Side-chain replacements in a minibinder for sporulation protein F

The starting design was a helical minibinder of 69 residues, modelled against stage 0 sporulation protein F, a two-component response regulator from Bacillaceae.

Target: MAKEVLIVDDQPGIRLLLEEVVKGEGYAVACAETGREALDYIEANDPSLLVVDYNLPVMNGGELLHHLNETGYDKPAILMTGLSVESLGEEKNFHFVKKVVSKPFNIMDIRELITKIMQ

Starting design: MKLSPDEFAFAKRVVRRILRRMLKRYPDPELQSMLDELDGGRISREEIAGLAGDDLFYFVTDYFAAAAQ

Folding the sequences together gives this model.
């Protein structure tokens, strides 16, 4: 069975970019547009990797990661940001957050990162 | 940056799929021409490496932003 990556981002162009990289590496992909939708998916499923945008509507990526931290979540996550790293809270330091990636990103860097994490 | 043969094959495959999905959402003759060049093997290794870099991010996000007007 293919391992699954959950992409959480409300911007369709960014979801498309990430989705195609993930599929290009042979992983299954699921998408969510809000933190609430992502939590519902995680509770019903067991994705192997999260790719989470910090700036999500309603429940932002920080709030999502805080909830996951409080519940003992231990699968790896990549945190994406379009703002400076200084604007991120303590979420970037949670045990399961393996890397913070700035936007813009290039697809080859994302490929390499996913490969390293999923090994 | 220089791409290994494996990296080049990956970049080409992923960029092709991205372009096809962009065109399905918002048809564009110039984008179609780019896809045709890619499918015809008329895009150089350097052009793929450049497109797979940071510029692809803005290319895709700007495309969706412009088409949503």
């Amino acid at each position: 069975m293919a391992k699954e990556v959950l992409i959480v981002d409300d911007q369709p162009g960014i979801r498309l970019l990430l989705e195609e990289v993930v599929k290009g590496e042979g992983y299954a992909v699921a998408c969510a547009e809000t933190g609430r939708e992502a939590l519902d998916y995680i509770e019903a499923n067991d994705p192997s990797l999260l790719v989470v945008d910090y700036n999500l509507p309603v429940m932002n990526g920080g709030e999502l990661l805080h909830h996951l931290n409080e519940t003992g979540y231990d699968k790896p996550a990549i945190l994406m940001t379009g703002l400076s790293v200084e604007s991120l809270g303590e979420e970037k330091n949670f045990h399961f957050v393996k890397k913070v990636v700035s936007k813009p990103f290039n697809i080859m860097d994302i490929r390499e990162l996913i490969t390293k994490i999923m090994q | 940056m220089k791409l290994s043969p494996d990296e080049f094959a990956f970049a080409k495959r992923v960029v092709r799929r991205i372009l096809r999905r962009m065109l399905k959402r918002y048809p564009d003759p110039e984008l179609q021409s780019m896809l045709d060049e890619l499918d015809g093997g008329r895009i150089s290794r350097e052009e793929i490496a450049g497109l797979a870099g940071d510029d692809l991010f803005y290319f895709v996000t700007d495309y969706f932003a412009a088409a949503a007007q």

All structures here were predicted, and every statement about binding rests on computed assessments of their interfaces, not on measurement.

On the binder's first helix, Phe10 lay against target Val21, Gly24, Glu25, Met108 and Arg111, while Arg17 and Arg21 paired with target Glu20. On its fourth helix, Phe57, Val60, Thr61 and Phe64 covered a largely nonpolar surface around target Gly13, Ile14 and Leu17, with Phe57 also reaching the target's Lys103–Phe105 loop. Each variant was made from, and compared with, the best design so far, called the parent. Replaced residues are always the binder's.

1. The variant p.Asp6Lys + p.Arg17Phe + p.Tyr58Phe changed residues that had formed salt bridges with target Arg111 and Glu20, and a tyrosine resting on target Pro104. It was predicted to bind far worse. Phe58 kept its contact and Phe17 lay against target Leu16 and Glu20, but both bridges were gone. Losing these charge pairs, and putting lysine near an arginine, probably contributed.

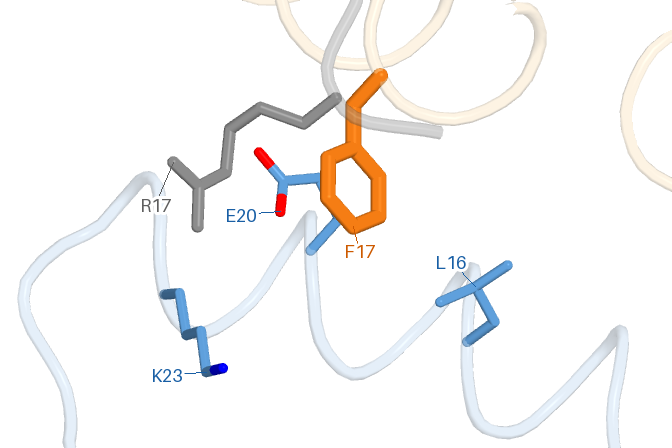
Close-up of p.Arg17Phe, with the old side chain in gray, the new one in orange, and target Leu16, Glu20 and Lys23 in blue. The close-ups each come from a single predicted structure, whose polar contacts are dashed; the description keeps to bonds found in a majority of the models.

2. In p.Arg13Lys + p.Phe57Gln, the arginine had hydrogen-bonded to the backbone of target Gly24, and the phenylalanine had touched target Ile14, Leu17 and the loop. Predicted binding was about the same, so the parent stayed. Lys13 preserved its bond, while Gln57 gave up target Lys103 and bonded to the backbone of target Phe105. That polar contact may have offset the missing ring.

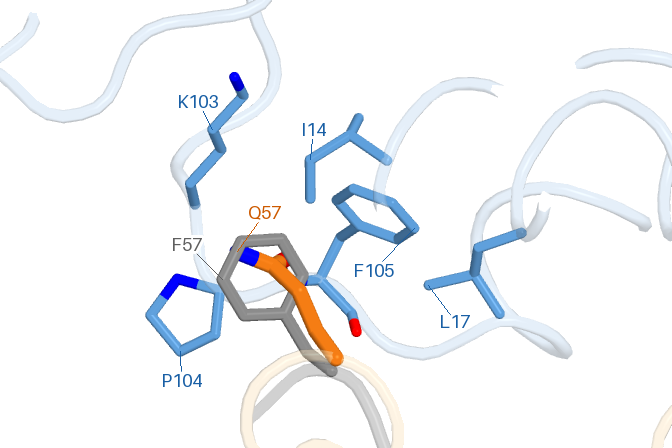
The replacement p.Phe57Gln beside target Ile14, Leu17, Lys103, Pro104 and Phe105.

3. Next, p.Leu3Tyr + p.Asp6Glu altered a loop residue that grazed target Met108 and the acidic partner of target Arg111. The modelled interaction hardly changed, and neither replacement was kept. Tyr3 settled against Met108 and Glu6 maintained the salt bridge, although binder Arg13 lost its hydrogen bond. Either acid seemed able to reach Arg111.

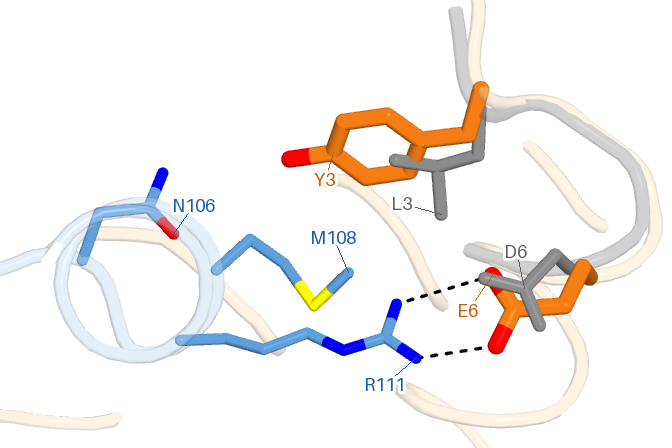
The replacements p.Asp6Glu + p.Leu3Tyr with target Asn106, Met108 and Arg111.

4. The combination p.Met1Tyr + p.Phe10Trp + p.Phe57Asp involved the free first residue, the ring between target Val21 and Met108, and the ring beside target Ile14 and Leu17. This was a poorer predicted binder. Trp10 hydrogen-bonded to target Gly24 and Glu25, and Asp57 to the backbone of target Phe105, but position 57 lost Ile14 and Leu17. A short, charged side chain probably suited that nonpolar surface poorly, though tryptophan's bulk could also have mattered.

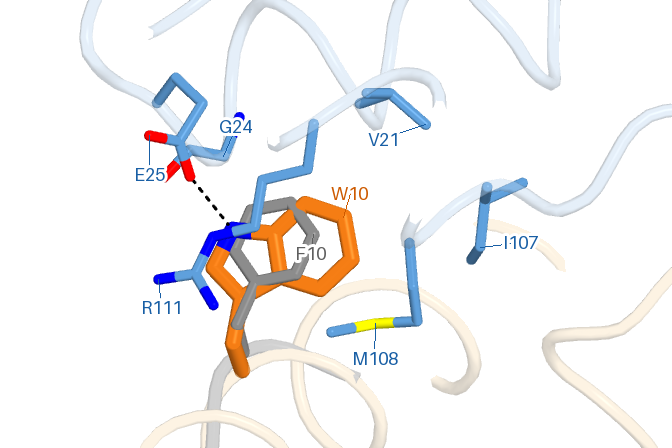
The replacement p.Phe10Trp among target Val21, Gly24, Glu25, Ile107, Met108 and Arg111.

5. With p.Met22Arg + p.Phe57Glu, a methionine lacking lasting target contact was replaced alongside the ring spanning target Ile14, Leu17 and the loop. The modelled interaction got much weaker. The binder could not be placed reliably, so no contacts were available to explain this. As with aspartate, burying a negative charge at position 57 was one plausible cost.

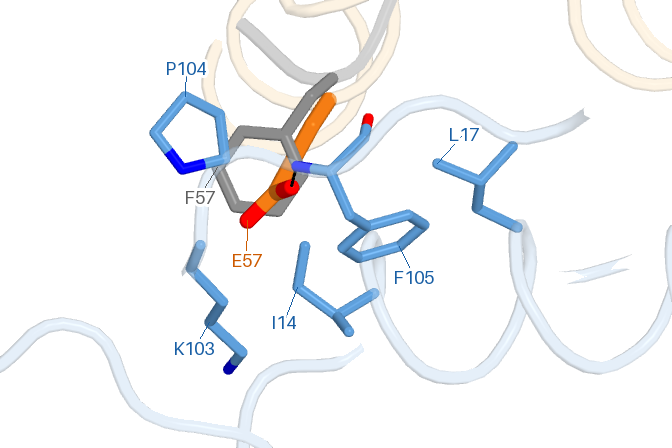
The replacement p.Phe57Glu with target Ile14, Leu17, Lys103, Pro104 and Phe105.

6. The pair p.Arg17Val + p.Asp54Asn replaced a salt-bridge partner of target Glu20 and an aspartate at the fringe of target Pro104, Phe105 and Asn106. It was predicted to impair binding. Val17 still touched Glu20 and Asn54 met Pro104, but the bridge and binder Arg13's hydrogen bond disappeared. As in variant 1, removing a positive charge beside an acidic patch was a possible cause.

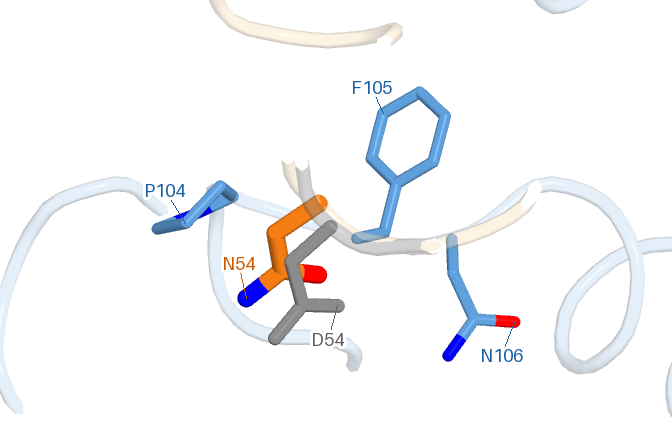
The replacement p.Asp54Asn near target Pro104, Phe105 and Asn106.

7. In p.Asp54Thr + p.Phe57Gln + p.Val60Ile, the first two positions bordered the target loop, and the valine had covered target Gly13 and Leu17. The variant was predicted to bind worse. Thr54 touched target Pro104, Gln57 repeated its backbone bond and Ile60 kept valine's partners, but binder Leu56 lost target Leu17 and Ile107, and binder Arg13 its bond. The combination may have disturbed the seating of the fourth helix.

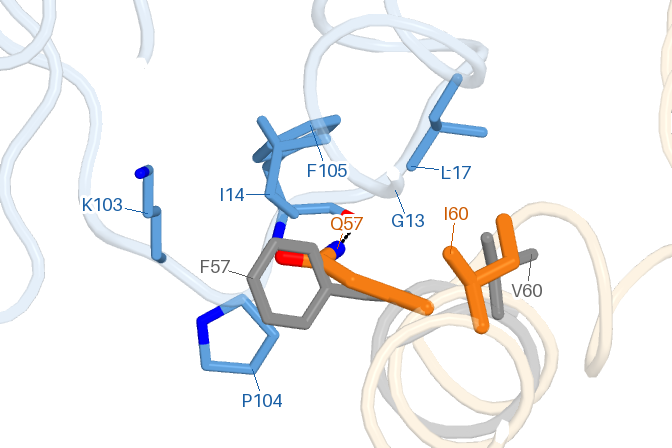
The replacements p.Phe57Gln + p.Val60Ile with target Gly13, Ile14, Leu17 and Lys103–Phe105.

8. The set p.Ala11Leu + p.Ile18Val + p.Leu56Phe + p.Val60Ile resized nonpolar side chains. On the target, binder Ala11 had skimmed Met108, Ile18 had touched Leu16, Leu17 and Glu20, Leu56 had met Leu17 and Ile107, and Val60 had covered Gly13 and Leu17. The modelled interaction got stronger, and this variant became the parent. Leu11 now rested on target Ile107 and Met108, and Val18 and Ile60 kept their predecessors' partners. Phe56 only brushed Ile107, which binder Val14 and Ala52 no longer packed against. Leucine's longer reach may have helped, although no replacement was tested alone.

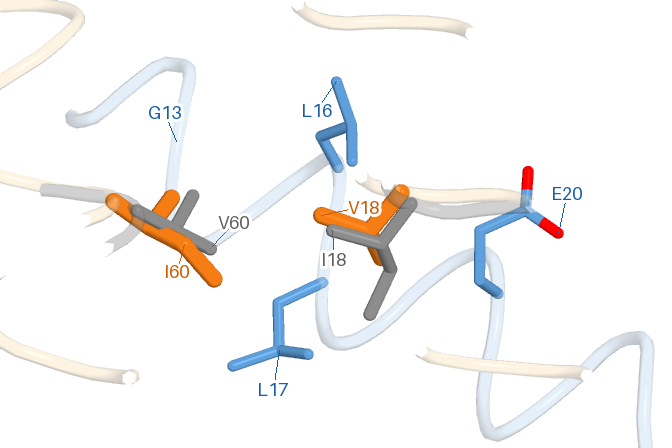
The replacements p.Ile18Val + p.Val60Ile beside target Gly13, Leu16, Leu17 and Glu20.

9. Then came p.Asp6Glu + p.Arg13Lys + p.Phe57Gln. In this parent, Asp6 paired with target Arg111, Arg13 grazed target Gly24, and Phe57 touched target Ile14 and the loop but no longer Leu17. A better predicted binder resulted, and all three were carried forward. Glu6 and Lys13 behaved like their predecessors, while Gln57 reached target Leu17 and bonded to the backbone of target Phe105. All three had appeared in neutral variants earlier, suggesting that their value depended on being combined or on the repacked surroundings.

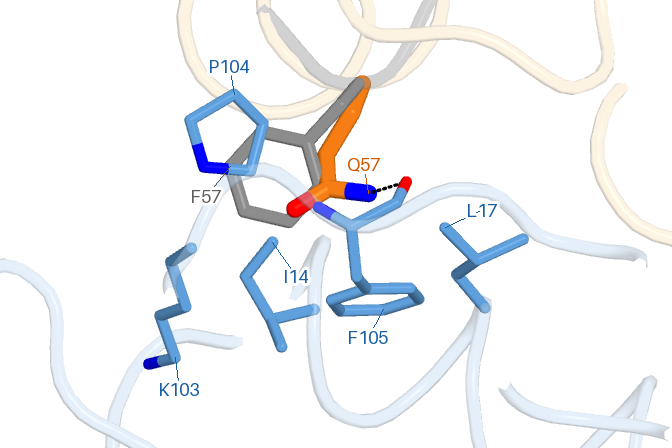
The replacement p.Phe57Gln among target Ile14, Leu17, Lys103, Pro104 and Phe105.

10. Neither residue replaced in p.Arg25Leu + p.Ile48Met had held a lasting contact with the target. Predicted binding stayed about level, and the parent was retained. The new side chains also remained clear of the target. Small shifts elsewhere, such as binder Phe56 gaining target Leu17 and binder Leu11 losing target Met108, apparently balanced out or mattered little.

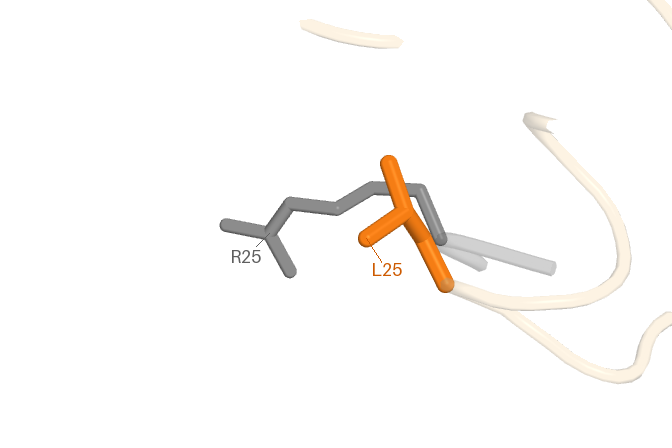
The replacement p.Arg25Leu, with no target residue near enough to draw.

11. The variant p.Arg21Leu + p.Ala52Ile + p.Gln57Trp changed an arginine bridging to target Glu19 and Glu20, an alanine sharing a backbone hydrogen bond with target Ile107, and the glutamine bonded to target Phe105. It was a far poorer predicted binder. No dependable arrangement of the complex emerged. Lost charge pairing and crowding by larger side chains were both possible, but could not be told apart.

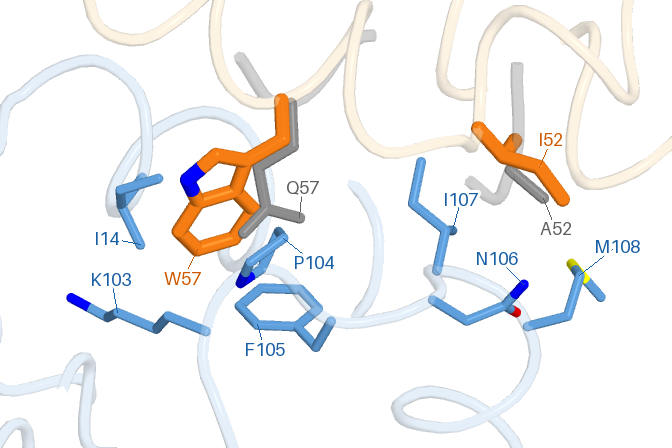
The replacements p.Gln57Trp + p.Ala52Ile with target Ile14 and Lys103–Met108.

12. In p.Arg17Met + p.Val18Ile + p.Gln57His, the arginine had touched target Glu20, by now without a salt bridge, the valine had met target Leu16, Leu17 and Glu20, and the glutamine had bonded to target Phe105. The set was predicted to impair binding greatly. Met17 and Ile18 kept the same partners, whereas His57 gained target Lys103 but lost target Leu17 and the backbone bond. This hinted that a rigid ring could not mimic glutamine's flexible amide, though losing binder Arg17's charge may also have counted.

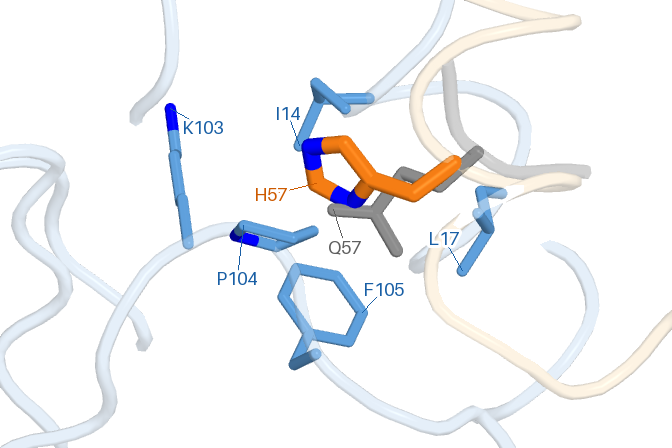
The replacement p.Gln57His beside target Ile14, Leu17, Lys103, Pro104 and Phe105.

13. The pair p.Tyr26Gly + p.Ile48Met altered loop and third-helix residues, both outside the interface. The modelled interaction was essentially unchanged, and neither was adopted. Neither new residue engaged the target. The shifts seen in variant 10 recurred, and binder Thr61 lost target Ile14, apparently at little net cost.

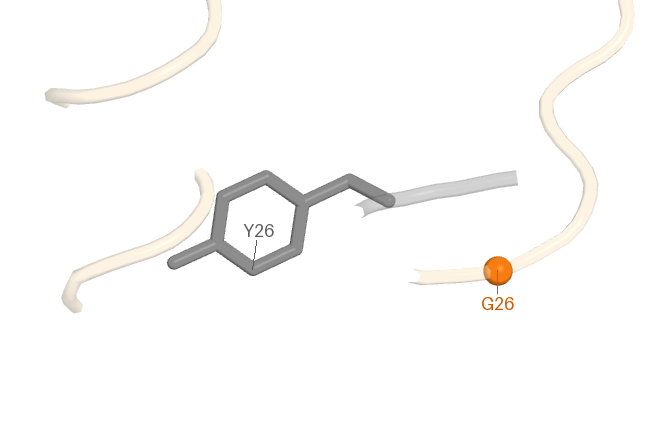
The replacement p.Tyr26Gly, with no target residue within drawing range.

14. With p.Met1Ser + p.Asp54Gly, the residues replaced had brushed target Asn106 and rested on target Pro104, respectively. This variant was predicted to bind better and became the parent. Ser1 made no lasting contact, Gly54 only skimmed target Pro104 and Phe105, and binder Gln57 lost target Leu17. These contacts did not explain the gain. Removing a side chain beside the loop may have eased the fit, but the terminal replacement could also have contributed.

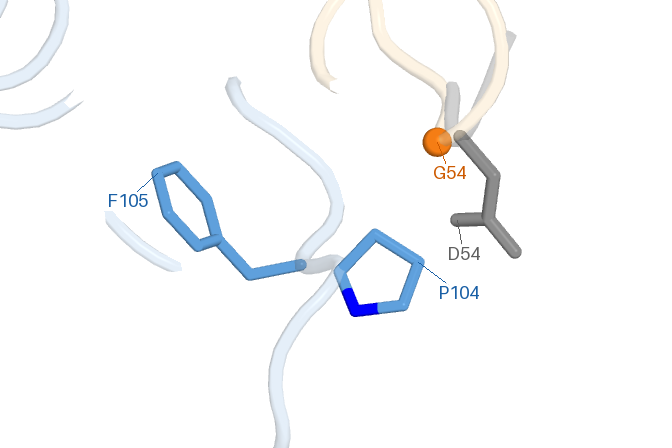
The replacement p.Asp54Gly near target Pro104 and Phe105.

15. The set p.Leu3Met + p.Phe10Asp + p.Arg21Lys + p.Thr61Ser spanned the interface. Leu3 had grazed target Met108, Phe10 had sat between target Val21 and Met108, Arg21 had paired with target Glu19 and Glu20, and Thr61 had touched target Ile14. The modelled interaction became far weaker. Asp10 lost the ring's nonpolar contacts, lay near the like-charged target Glu25 and took over binder Glu6's bridge to target Arg111. Lys21 lost Glu19 and Ser61 scarcely reached Ile14, although Met3 met Met108. The missing ring was a likely cause, but not an isolated one.

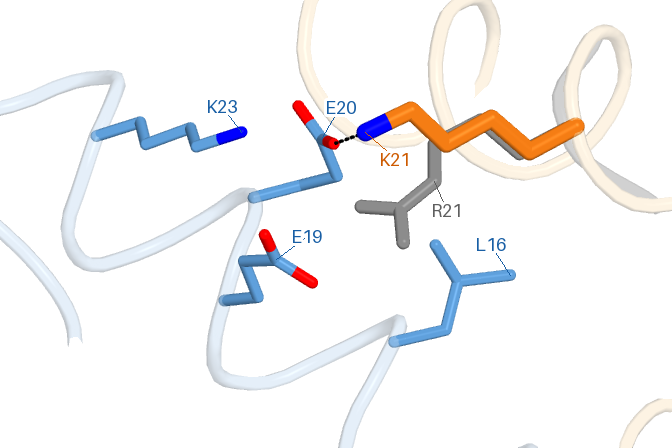
The replacement p.Arg21Lys with target Leu16, Glu19, Glu20 and Lys23.

16. In p.Ser33Ala + p.Arg42Gln, neither the second-helix serine nor the loop arginine had engaged the target. Predicted binding was much the same, and the parent stood. The new residues made no lasting contacts either, which probably explained the tolerance.

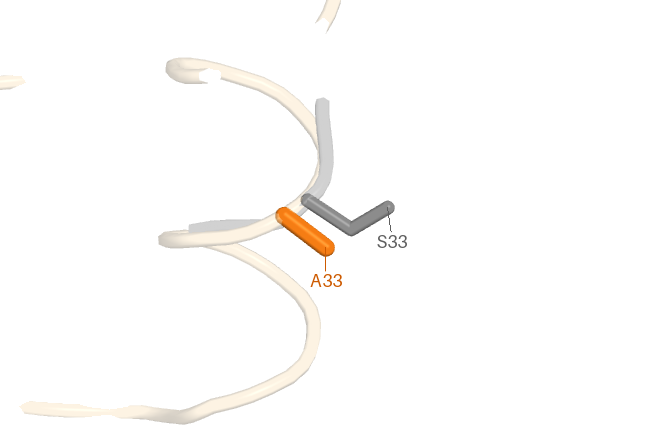
The replacement p.Ser33Ala, with no target residue close enough to show.

17. The replacements p.Ala9Arg + p.Gly40Ala fell in the first and second helices, at positions without regular target contact. The variant was a comparable predicted binder and was not kept. Both new residues stayed off the target, while binder Gln57 regained target Leu17, suggesting that this contact was not decisive.

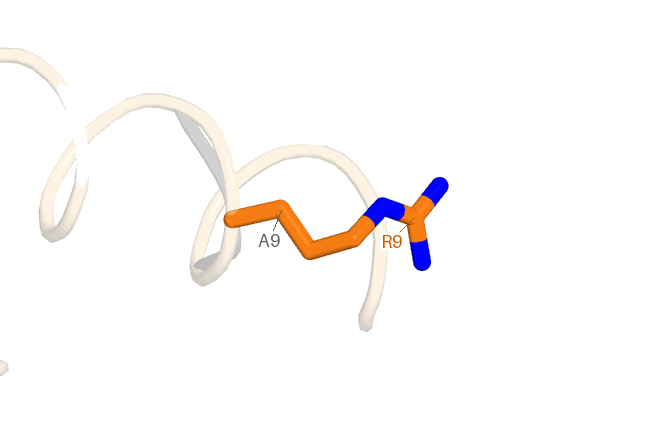
The replacement p.Ala9Arg, with no target residue near enough to appear.

The best design overall was variant 14, which had a confidently modelled interface and was predicted to bind far better than the starting design. It carried p.Met1Ser + p.Asp6Glu + p.Ala11Leu + p.Arg13Lys + p.Ile18Val + p.Asp54Gly + p.Leu56Phe + p.Phe57Gln + p.Val60Ile, accumulated through variants 8, 9 and 14.

Final design: SKLSPEEFAFLKKVVRRVLRRMLKRYPDPELQSMLDELDGGRISREEIAGLAGGDFQYFITDYFAAAAQ

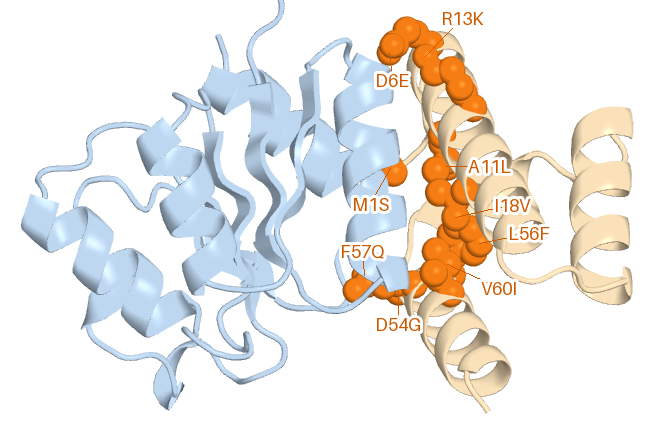
The whole final complex, with the target in pale blue, the binder in pale orange and side chains that differ from the start as orange spheres.

For this target, the predictions favored nonpolar coverage flanked by complementary charges. On the binder's first helix, that meant phenylalanine at 10 and leucine at 11 against the region of target Val21, Ile107 and Met108, with valines at 14 and 18. It also meant an acid at 6 for target Arg111, and arginines at 17 and 21 near target Glu19 and Glu20. On the fourth helix, Ile60, Thr61 and Phe64 covered the surface from target Pro12 to Leu17. Around the target loop, the favored design placed glycine at 54, tyrosine at 58 against Pro104, and glutamine at 57 to bond with the Phe105 backbone, while binder Ala52 shared a backbone bond with target Ile107.

The predictions disfavored variants with an acid, histidine or tryptophan at 57, aspartate or tryptophan at 10, lysine at 6, or the loss of arginine at 17 or 21. Variants confined to positions off the interface made little difference. Because every variant combined replacements, these preferences remain inferences about individual positions.